# A helical minibinder against Vibrio YggL

A tyrosine on a β-strand lies in the middle of this site on YggL, a 50S ribosome-binding protein from Vibrio. A 68-residue minibinder lays two helices across it. Every structure and effect described here comes from computational prediction, and none is measured.

Target: MKNQKSKRVRKKLFLDEFAKFGVQVKFQFDYEDAQDSELFFDDFFTFLGDQDLTFYGGHSKNDFSAVVLSQGRYTSITDKERTEIENWLNTHKLCSDVVVSEVVDLKNII

Starting binder: SQAELIRKVYNYRMRKATKYLSELQADLAEAEKGDPDDAAYLAFEIELTKILMENAKAQFEQNLADLQ

This is the structural model for those sequences.
């Protein structure tokens, strides 16, 4: 009977739970009012933080672009969380042209 | 202003990233005492985190420059 690789081997080879996965998030953002824009990003930070997620990126003019990933060791963003991010962004009138990538190994996009 | 928002987003992320990096470095120091496979994994996460922070800083600087 063939056994699954040990936890130590999975760590060494960066397999399964020891790989670090993320998603690329891009959207257009309409800056109609500085206060509304700050409230949106405060809500976005809270939404990600409540799921132990963080991002690396930011915005220029009307474009937001970032990599979103889990803020925790031995954990990665899930397909469920990917879908929740996409749905959350699509409910906001200030956001348009929302693109959330498939979950990818972050070694491949560095 | 847009500059204030760009700085707010950047500062939020870098505060989180700096804290996480510090935690990883402490864990690496402990793993080096007797868990070489865990130490190798933590070194990978530290390097990934540093690259993401460097990319974010470069993006931030370009984003501010684009406003001028």
């Amino acid at each position: 009977m063939k056994n699954q690789k040990s936890k130590r081997v999975r760590k060494k080879l960066f397999l399964d739970e020891f790989a670090k996965f993320g998603v690329q998030v891009k959207f257009q953002f309409d800056y109609e009012d500085a206060q509304d824009s700050e409230l949106f990003f405060d809500d976005f930070f809270t939404f990600l933080g409540d799921q132990d997620l963080t991002f690396y990126g930011g915005h220029s003019k009307n474009d937001f672009s970032a990599v979103v990933l889990s803020q925790g060791r031995y954990t990665s963003i899930t397909d469920k969380e990917r879908t929740e991010i996409e749905n959350w962004l699509n409910t906001h009138k200030l956001c348009s042209d929302v693109v959330v990538s498939e979950v990818v190994d972050l070694k491949n996009i560095i | 202003s847009q500059a204030e928002l760009i700085r707010k987003v950047y500062n939020y992320r870098m505060r989180k990233a700096t804290k996480y990096l510090s935690e990883l470095q402490a864990d690496l120091a402990e793993a080096e005492k007797g868990d070489p496979d865990d130490a190798a994994y933590l070194a990978f996460e530290i390097e990934l985190t540093k690259i993401l922070m460097e990319n974010a800083k470069a993006q931030f600087e370009q984003n501010l420059a684009d406003l001028q």

That tyrosine is the target's Tyr56. To one side lie its Phe41, Phe45 and His59, and to the other, loops bearing Phe14, Phe18, Arg73 and Tyr74. Each mutant is built on, and compared with, the best design so far, the baseline.

## The loops around target Tyr74

Taken alone, Y41F may well bind less tightly than the baseline, by prediction. On binder helix 2, Tyr41 rests against target Phe18 and Tyr74 and hydrogen-bonds to the Tyr74 backbone. Phenylalanine keeps the packing and adds target Phe14, so the missing hydroxyl is the likely cost.

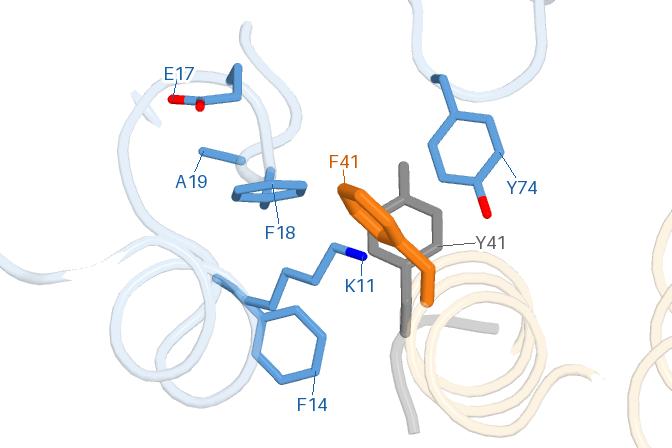
Y41F, old side chain gray and new orange, with target Phe14, Phe18 and Tyr74 in blue. Dashes in these pictures mark polar contacts in a single prediction; the discussion ignores those that don't recur across predictions.

With E23K introduced, predicted affinity holds about steady. Glu23, on binder helix 1, has no stable partner. The lysine brings a positive charge near target Arg73, apparently at little cost, and is not kept.

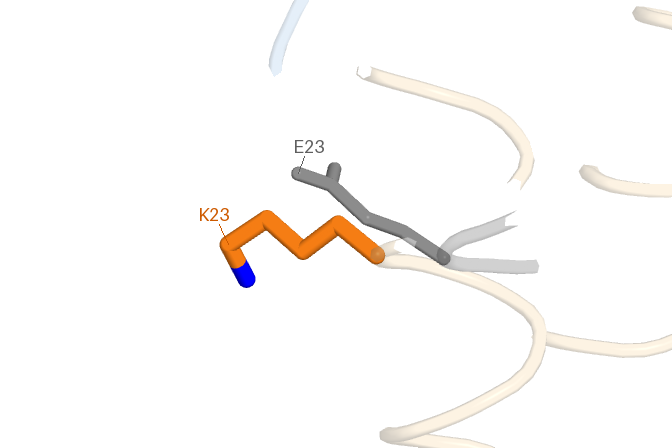
E23K, with no target residue near enough to draw.

## The central strands and their flanks

Following Q2D/I6K/L52M, the binder is predicted to bind far more weakly. In the baseline, binder Gln2 hydrogen-bonds to the target's Lys61 backbone, Ile6 meets target His59, and Leu52 sits on target Tyr56 and Leu69. The mutant cannot be placed reliably, and no single substitution can be blamed.

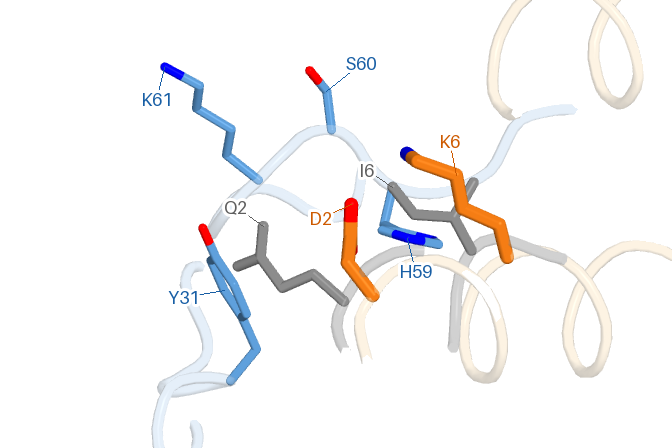
Q2D/I6K beside target Tyr31, His59, Ser60 and Lys61.

L52W is expected to weaken the complex greatly. An indole may be too bulky for this helix 2 position against target Tyr56 and Leu69, though there is no trustworthy pose to confirm it.

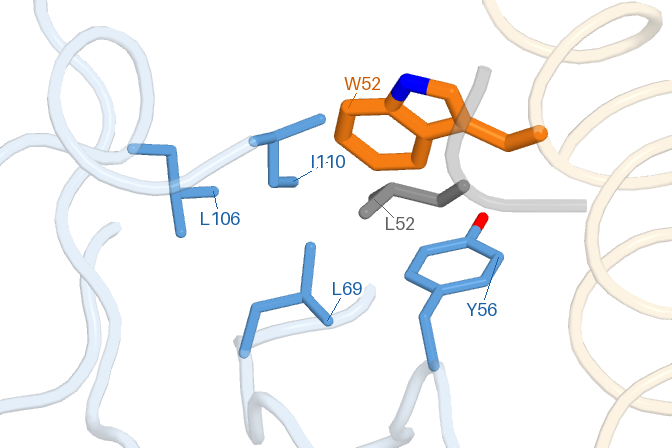
L52W with target Tyr56, Leu69, Leu106 and Ile110.

Against the target, Y41E is predicted to perform far worse than the baseline. The glutamate pairs with target Lys11 and still contacts Tyr74, but leaves Phe18. Binder Asp27, Asp38 and Leu48 also lose contacts with target Arg73, Tyr74 and Ile110, respectively. A salt bridge seems a poor exchange for the ring.

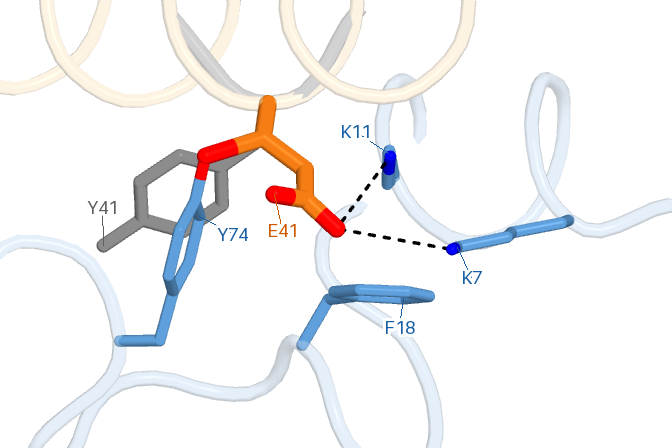
Y41E with target Lys7, Lys11, Phe18 and Tyr74, the old binder laid onto the new pose.

Given L52A, computed binding drops sharply. The pose is uncertain, but a methyl group presumably cannot fill the space that leucine occupies against target Tyr56 and Leu69.

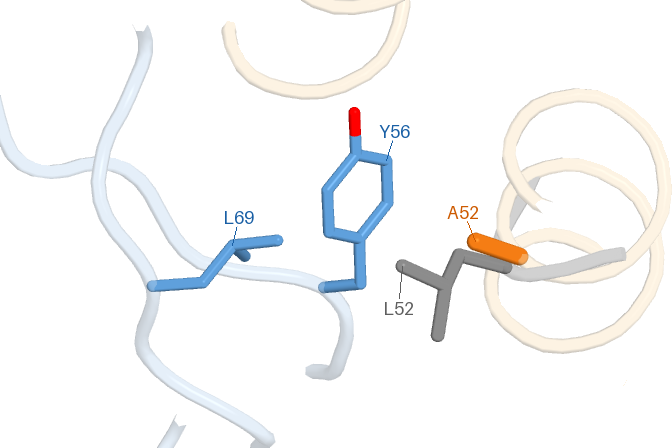
L52A laid onto the earlier pose, with target Tyr56 and Leu69.

Y20W/L24F/A56V may well bind far less tightly, according to the prediction. Binder Tyr20 originally leans on target Gln71, while Leu24 only grazes target Arg73, and Ala56 skims target Tyr56 and Gly57. All three side chains grow, so crowding is plausible, but no dependable pose emerges.

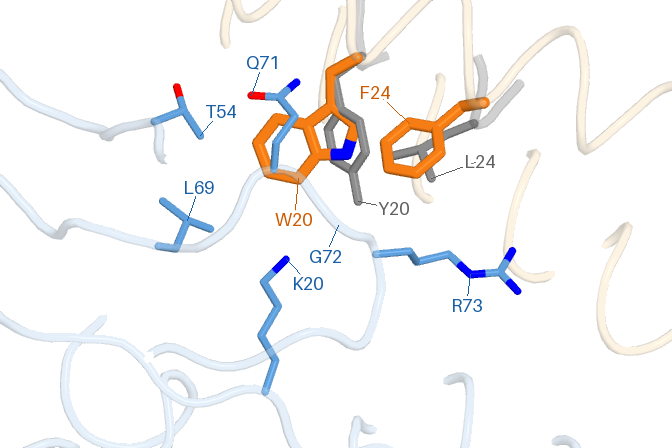
Y20W/L24F near target Thr54, Leu69, Gln71 and Arg73.

With L52F introduced, modelled affinity falls steeply. The ring keeps target Tyr56 but loses Leu69. On helix 1, binder Leu5 and Ile6 lose target His59, and Val9 loses target Phe55. Leucine's branched shape may help seat the whole binder.

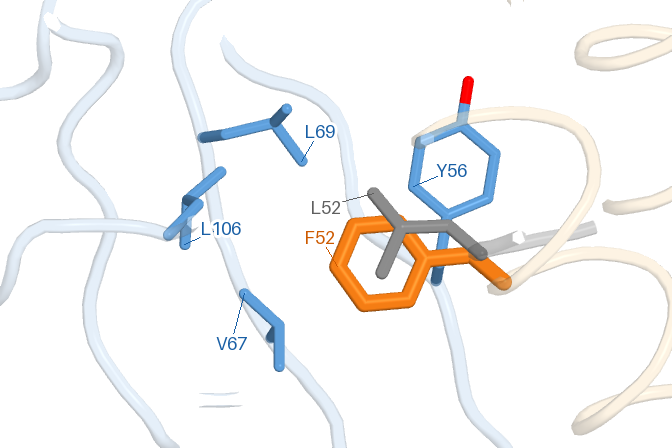
L52F among target Tyr56, Val67, Leu69 and Leu106.

## Along binder helix 1

Following Q2N/K8Y/Y12H, the binder is predicted to bind far more strongly, and this becomes the baseline. Binder Asn2 retains glutamine's bond to the target's Lys61 backbone and adds hydrogen bonds to target His59 and, through its own backbone, Tyr31. Binder Tyr8 trades lysine's salt bridge with target Asp42 for a hydrogen bond, and lies against both Glu38 and Asp42. Binder His12 meets target Phe45 as tyrosine did. The richer network probably explains the gain, though the three contributions cannot be separated.

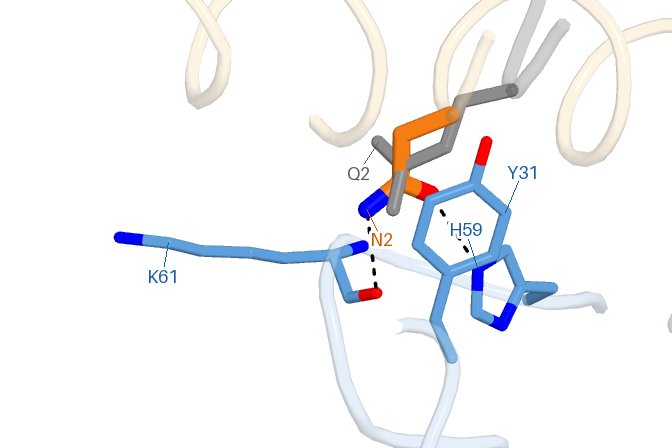
Q2N with target Tyr31, His59 and Lys61.

N2D/V9I/A56K is expected to weaken the complex severely. It puts a charge into the binder's Asn2 network, enlarges Val9 against target Phe41, Phe45 and Phe55, and places lysine where Ala56 now touches target Tyr56. Without a reliable pose, any of these could be responsible.

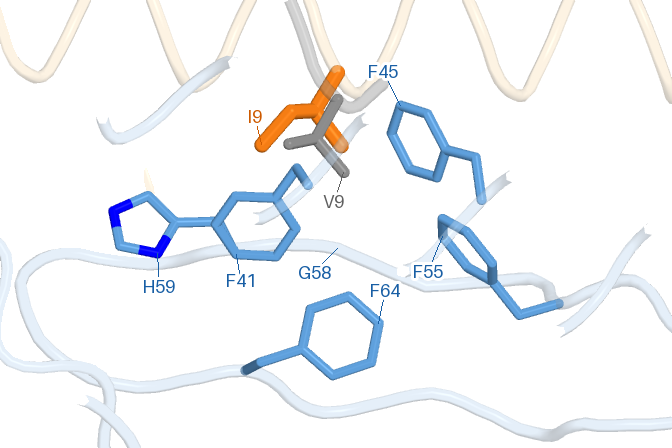
V9I laid onto the earlier pose, with target Phe41, Phe45, Phe55 and His59.

Y20Q/D27Q/Q59S performs far worse than the baseline in the prediction. Binder position 20 nearly lets go of target Gln71, and position 27 exchanges its salt bridge with target Arg73 for a hydrogen bond. On helix 2, Ser59 loses glutamine's contacts with target Gly57 and the Ser65 backbone. The binder shifts, perhaps because several supports weaken together.

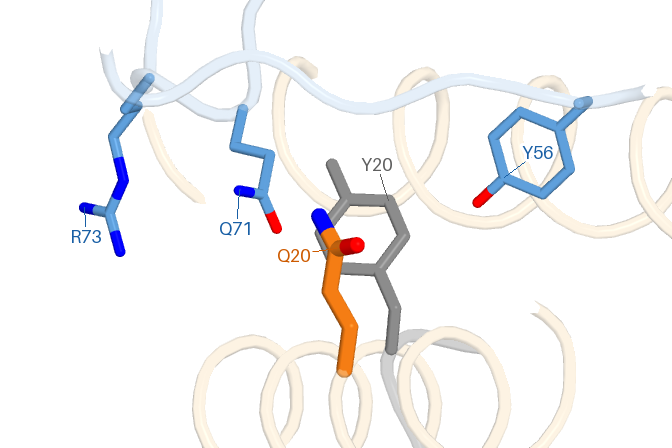
Y20Q with target Tyr56, Gln71 and Arg73.

Given R13S, predicted binding rises, and the substitution joins the baseline. Binder Arg13 hydrogen-bonds to target Thr54; serine bonds instead to the Phe55 backbone while still packing against that residue. Binder Tyr8, Val9 and His12 gain contacts with target Phe45, Gly58 and Phe55, respectively, suggesting that the short side chain lets the helix settle closer.

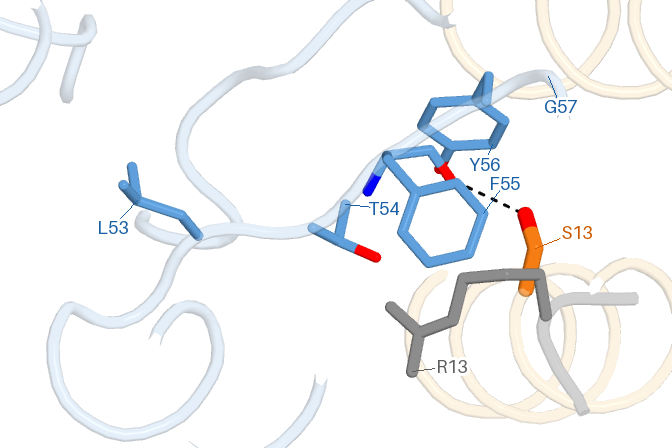
R13S beside target Thr54, Phe55, Tyr56 and Gly57.

## Binder helix 2 and the target loops

Taken together, L24F/D37F/F44T is predicted to bind about as tightly as the baseline, which stands. Binder position 24 remains marginal. Phe37 reaches target Glu17, Phe18 and Tyr74, where aspartate only brushed Tyr74, while binder Thr44 keeps target Phe14 but loses Lys20. Gains and losses may cancel.

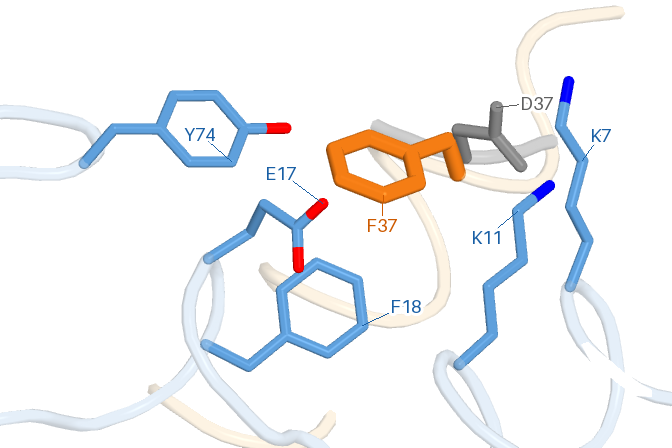
D37F near target Glu17, Phe18 and Tyr74.

With L52W introduced on the present baseline, predicted affinity falls. This time the indole can be placed, touching target Tyr56, Val67, Ile109 and Ile110 but missing Leu69. Binder Leu48 loses target Ile110 and Met53 loses target Tyr56, so the ring seems to displace its neighbours.

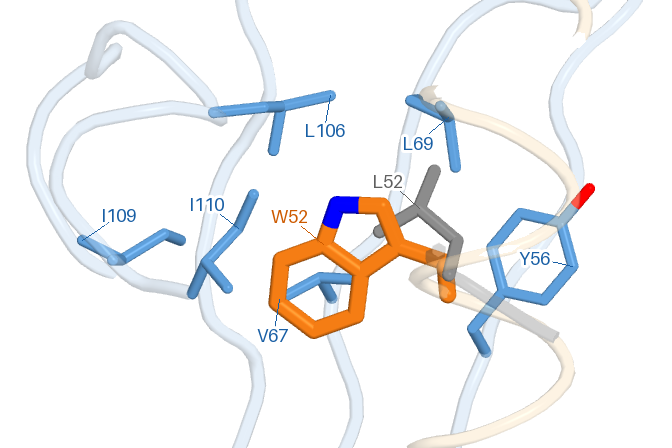
L52W among target Tyr56, Val67, Leu69, Ile109 and Ile110.

Following F44Y, modelled binding is about as strong as before. The ring keeps target Phe14 and loses Lys20, while binder Leu52 picks up target Ile110. The hydroxyl finds no evident partner, and phenylalanine stays.

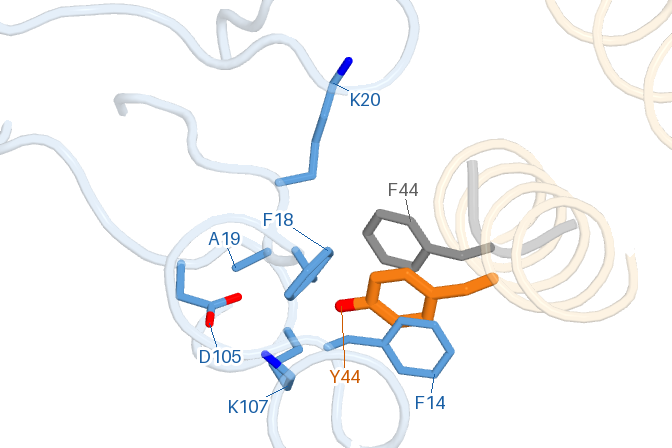
F44Y with target Phe14, Phe18 and Lys20.

K16H/Y20F/A40R is expected to leave the complex's strength about unchanged. Binder positions 16 and 20 both loosen their contact with target Gln71. Unlike alanine, binder Arg40 reaches the target, bonding to the Lys11 and Lys12 backbones and touching Phe14, but binder Phe44 and Glu45 lose packing against target Lys20. The trade appears even and is not carried forward.

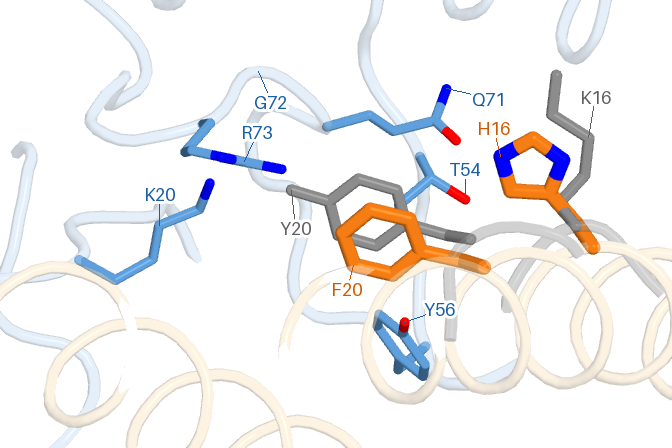
K16H/Y20F near target Thr54, Tyr56, Gln71 and Arg73.

## The aromatic patch around target Phe41

Against the target, V9W is predicted to perform worse than the baseline. Tryptophan keeps most of valine's partners and adds target Phe40, Phe44 and Phe64, yet binder Asn2 loses its hydrogen bonds to target Tyr31, His59 and Lys61. The bulk probably levers the start of helix 1 away.

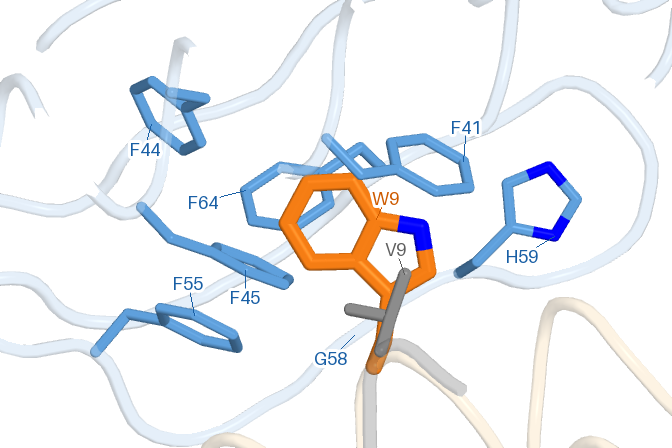
V9W among target Phe41, Phe44, Phe45, Phe55, His59 and Phe64.

Given L5Q/A17W/E47L, computed binding drops a long way. Binder Leu5 touches target Tyr31, Ser37, Glu38, Phe41 and His59; glutamine keeps only Ser37, and the binder's first two residues release Tyr31. Binder Trp17 stays on target Tyr56 and adds a bond to the Phe55 backbone, while Leu47, unlike glutamate, reaches target Phe14. The N-terminal losses are a plausible cause, although no substitution is tested alone.

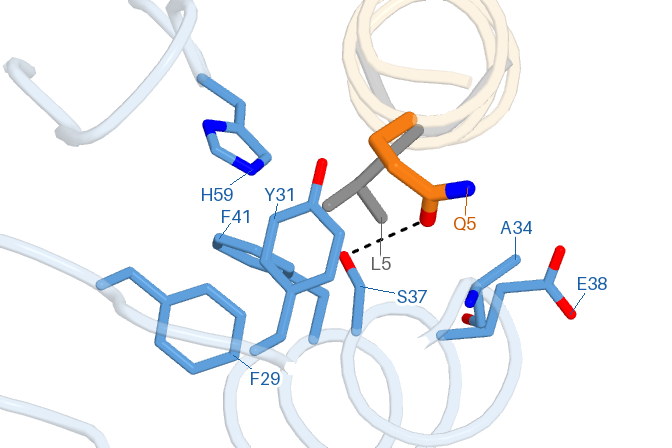
L5Q with target Tyr31, Ser37, Glu38, Phe41 and His59.

## The whole interface

The best design carries Q2N/K8Y/Y12H/R13S. Its interface is confidently modelled, and it is predicted to bind far better than the start.

Final binder: SNAELIRYVYNHSMRKATKYLSELQADLAEAEKGDPDDAAYLAFEIELTKILMENAKAQFEQNLADLQ

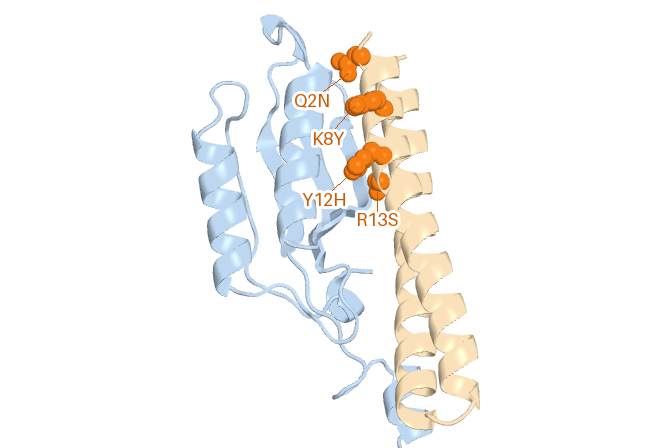
The final complex, target pale blue and binder pale orange, with the Q2N/K8Y/Y12H/R13S side chains as orange spheres.

The predictions favor moderately sized aliphatic side chains in the core. Binder Leu52, against target Tyr56 and Leu69, outperforms alanine, phenylalanine and tryptophan. Binder Val9 suits the target's phenylalanine cluster better than tryptophan, and Leu5 looks worth keeping beside it, on less direct evidence.

Around that core, they favor side chains that both pack and hydrogen-bond: a small Ser13 against the target's Phe55 backbone, and Tyr41, with both ring and hydroxyl, at target Tyr74. Binder Asn2, Tyr8 and His12 are favored as a set.

Binder positions 23 and 44 tolerate the substitutions tried, and extra loop contacts from positions 37 and 40 bring no net gain in the combinations tested. The changes to avoid are those that shrink Leu52, strip Tyr41 of its ring or hydroxyl, or add core bulk at the expense of neighbouring contacts.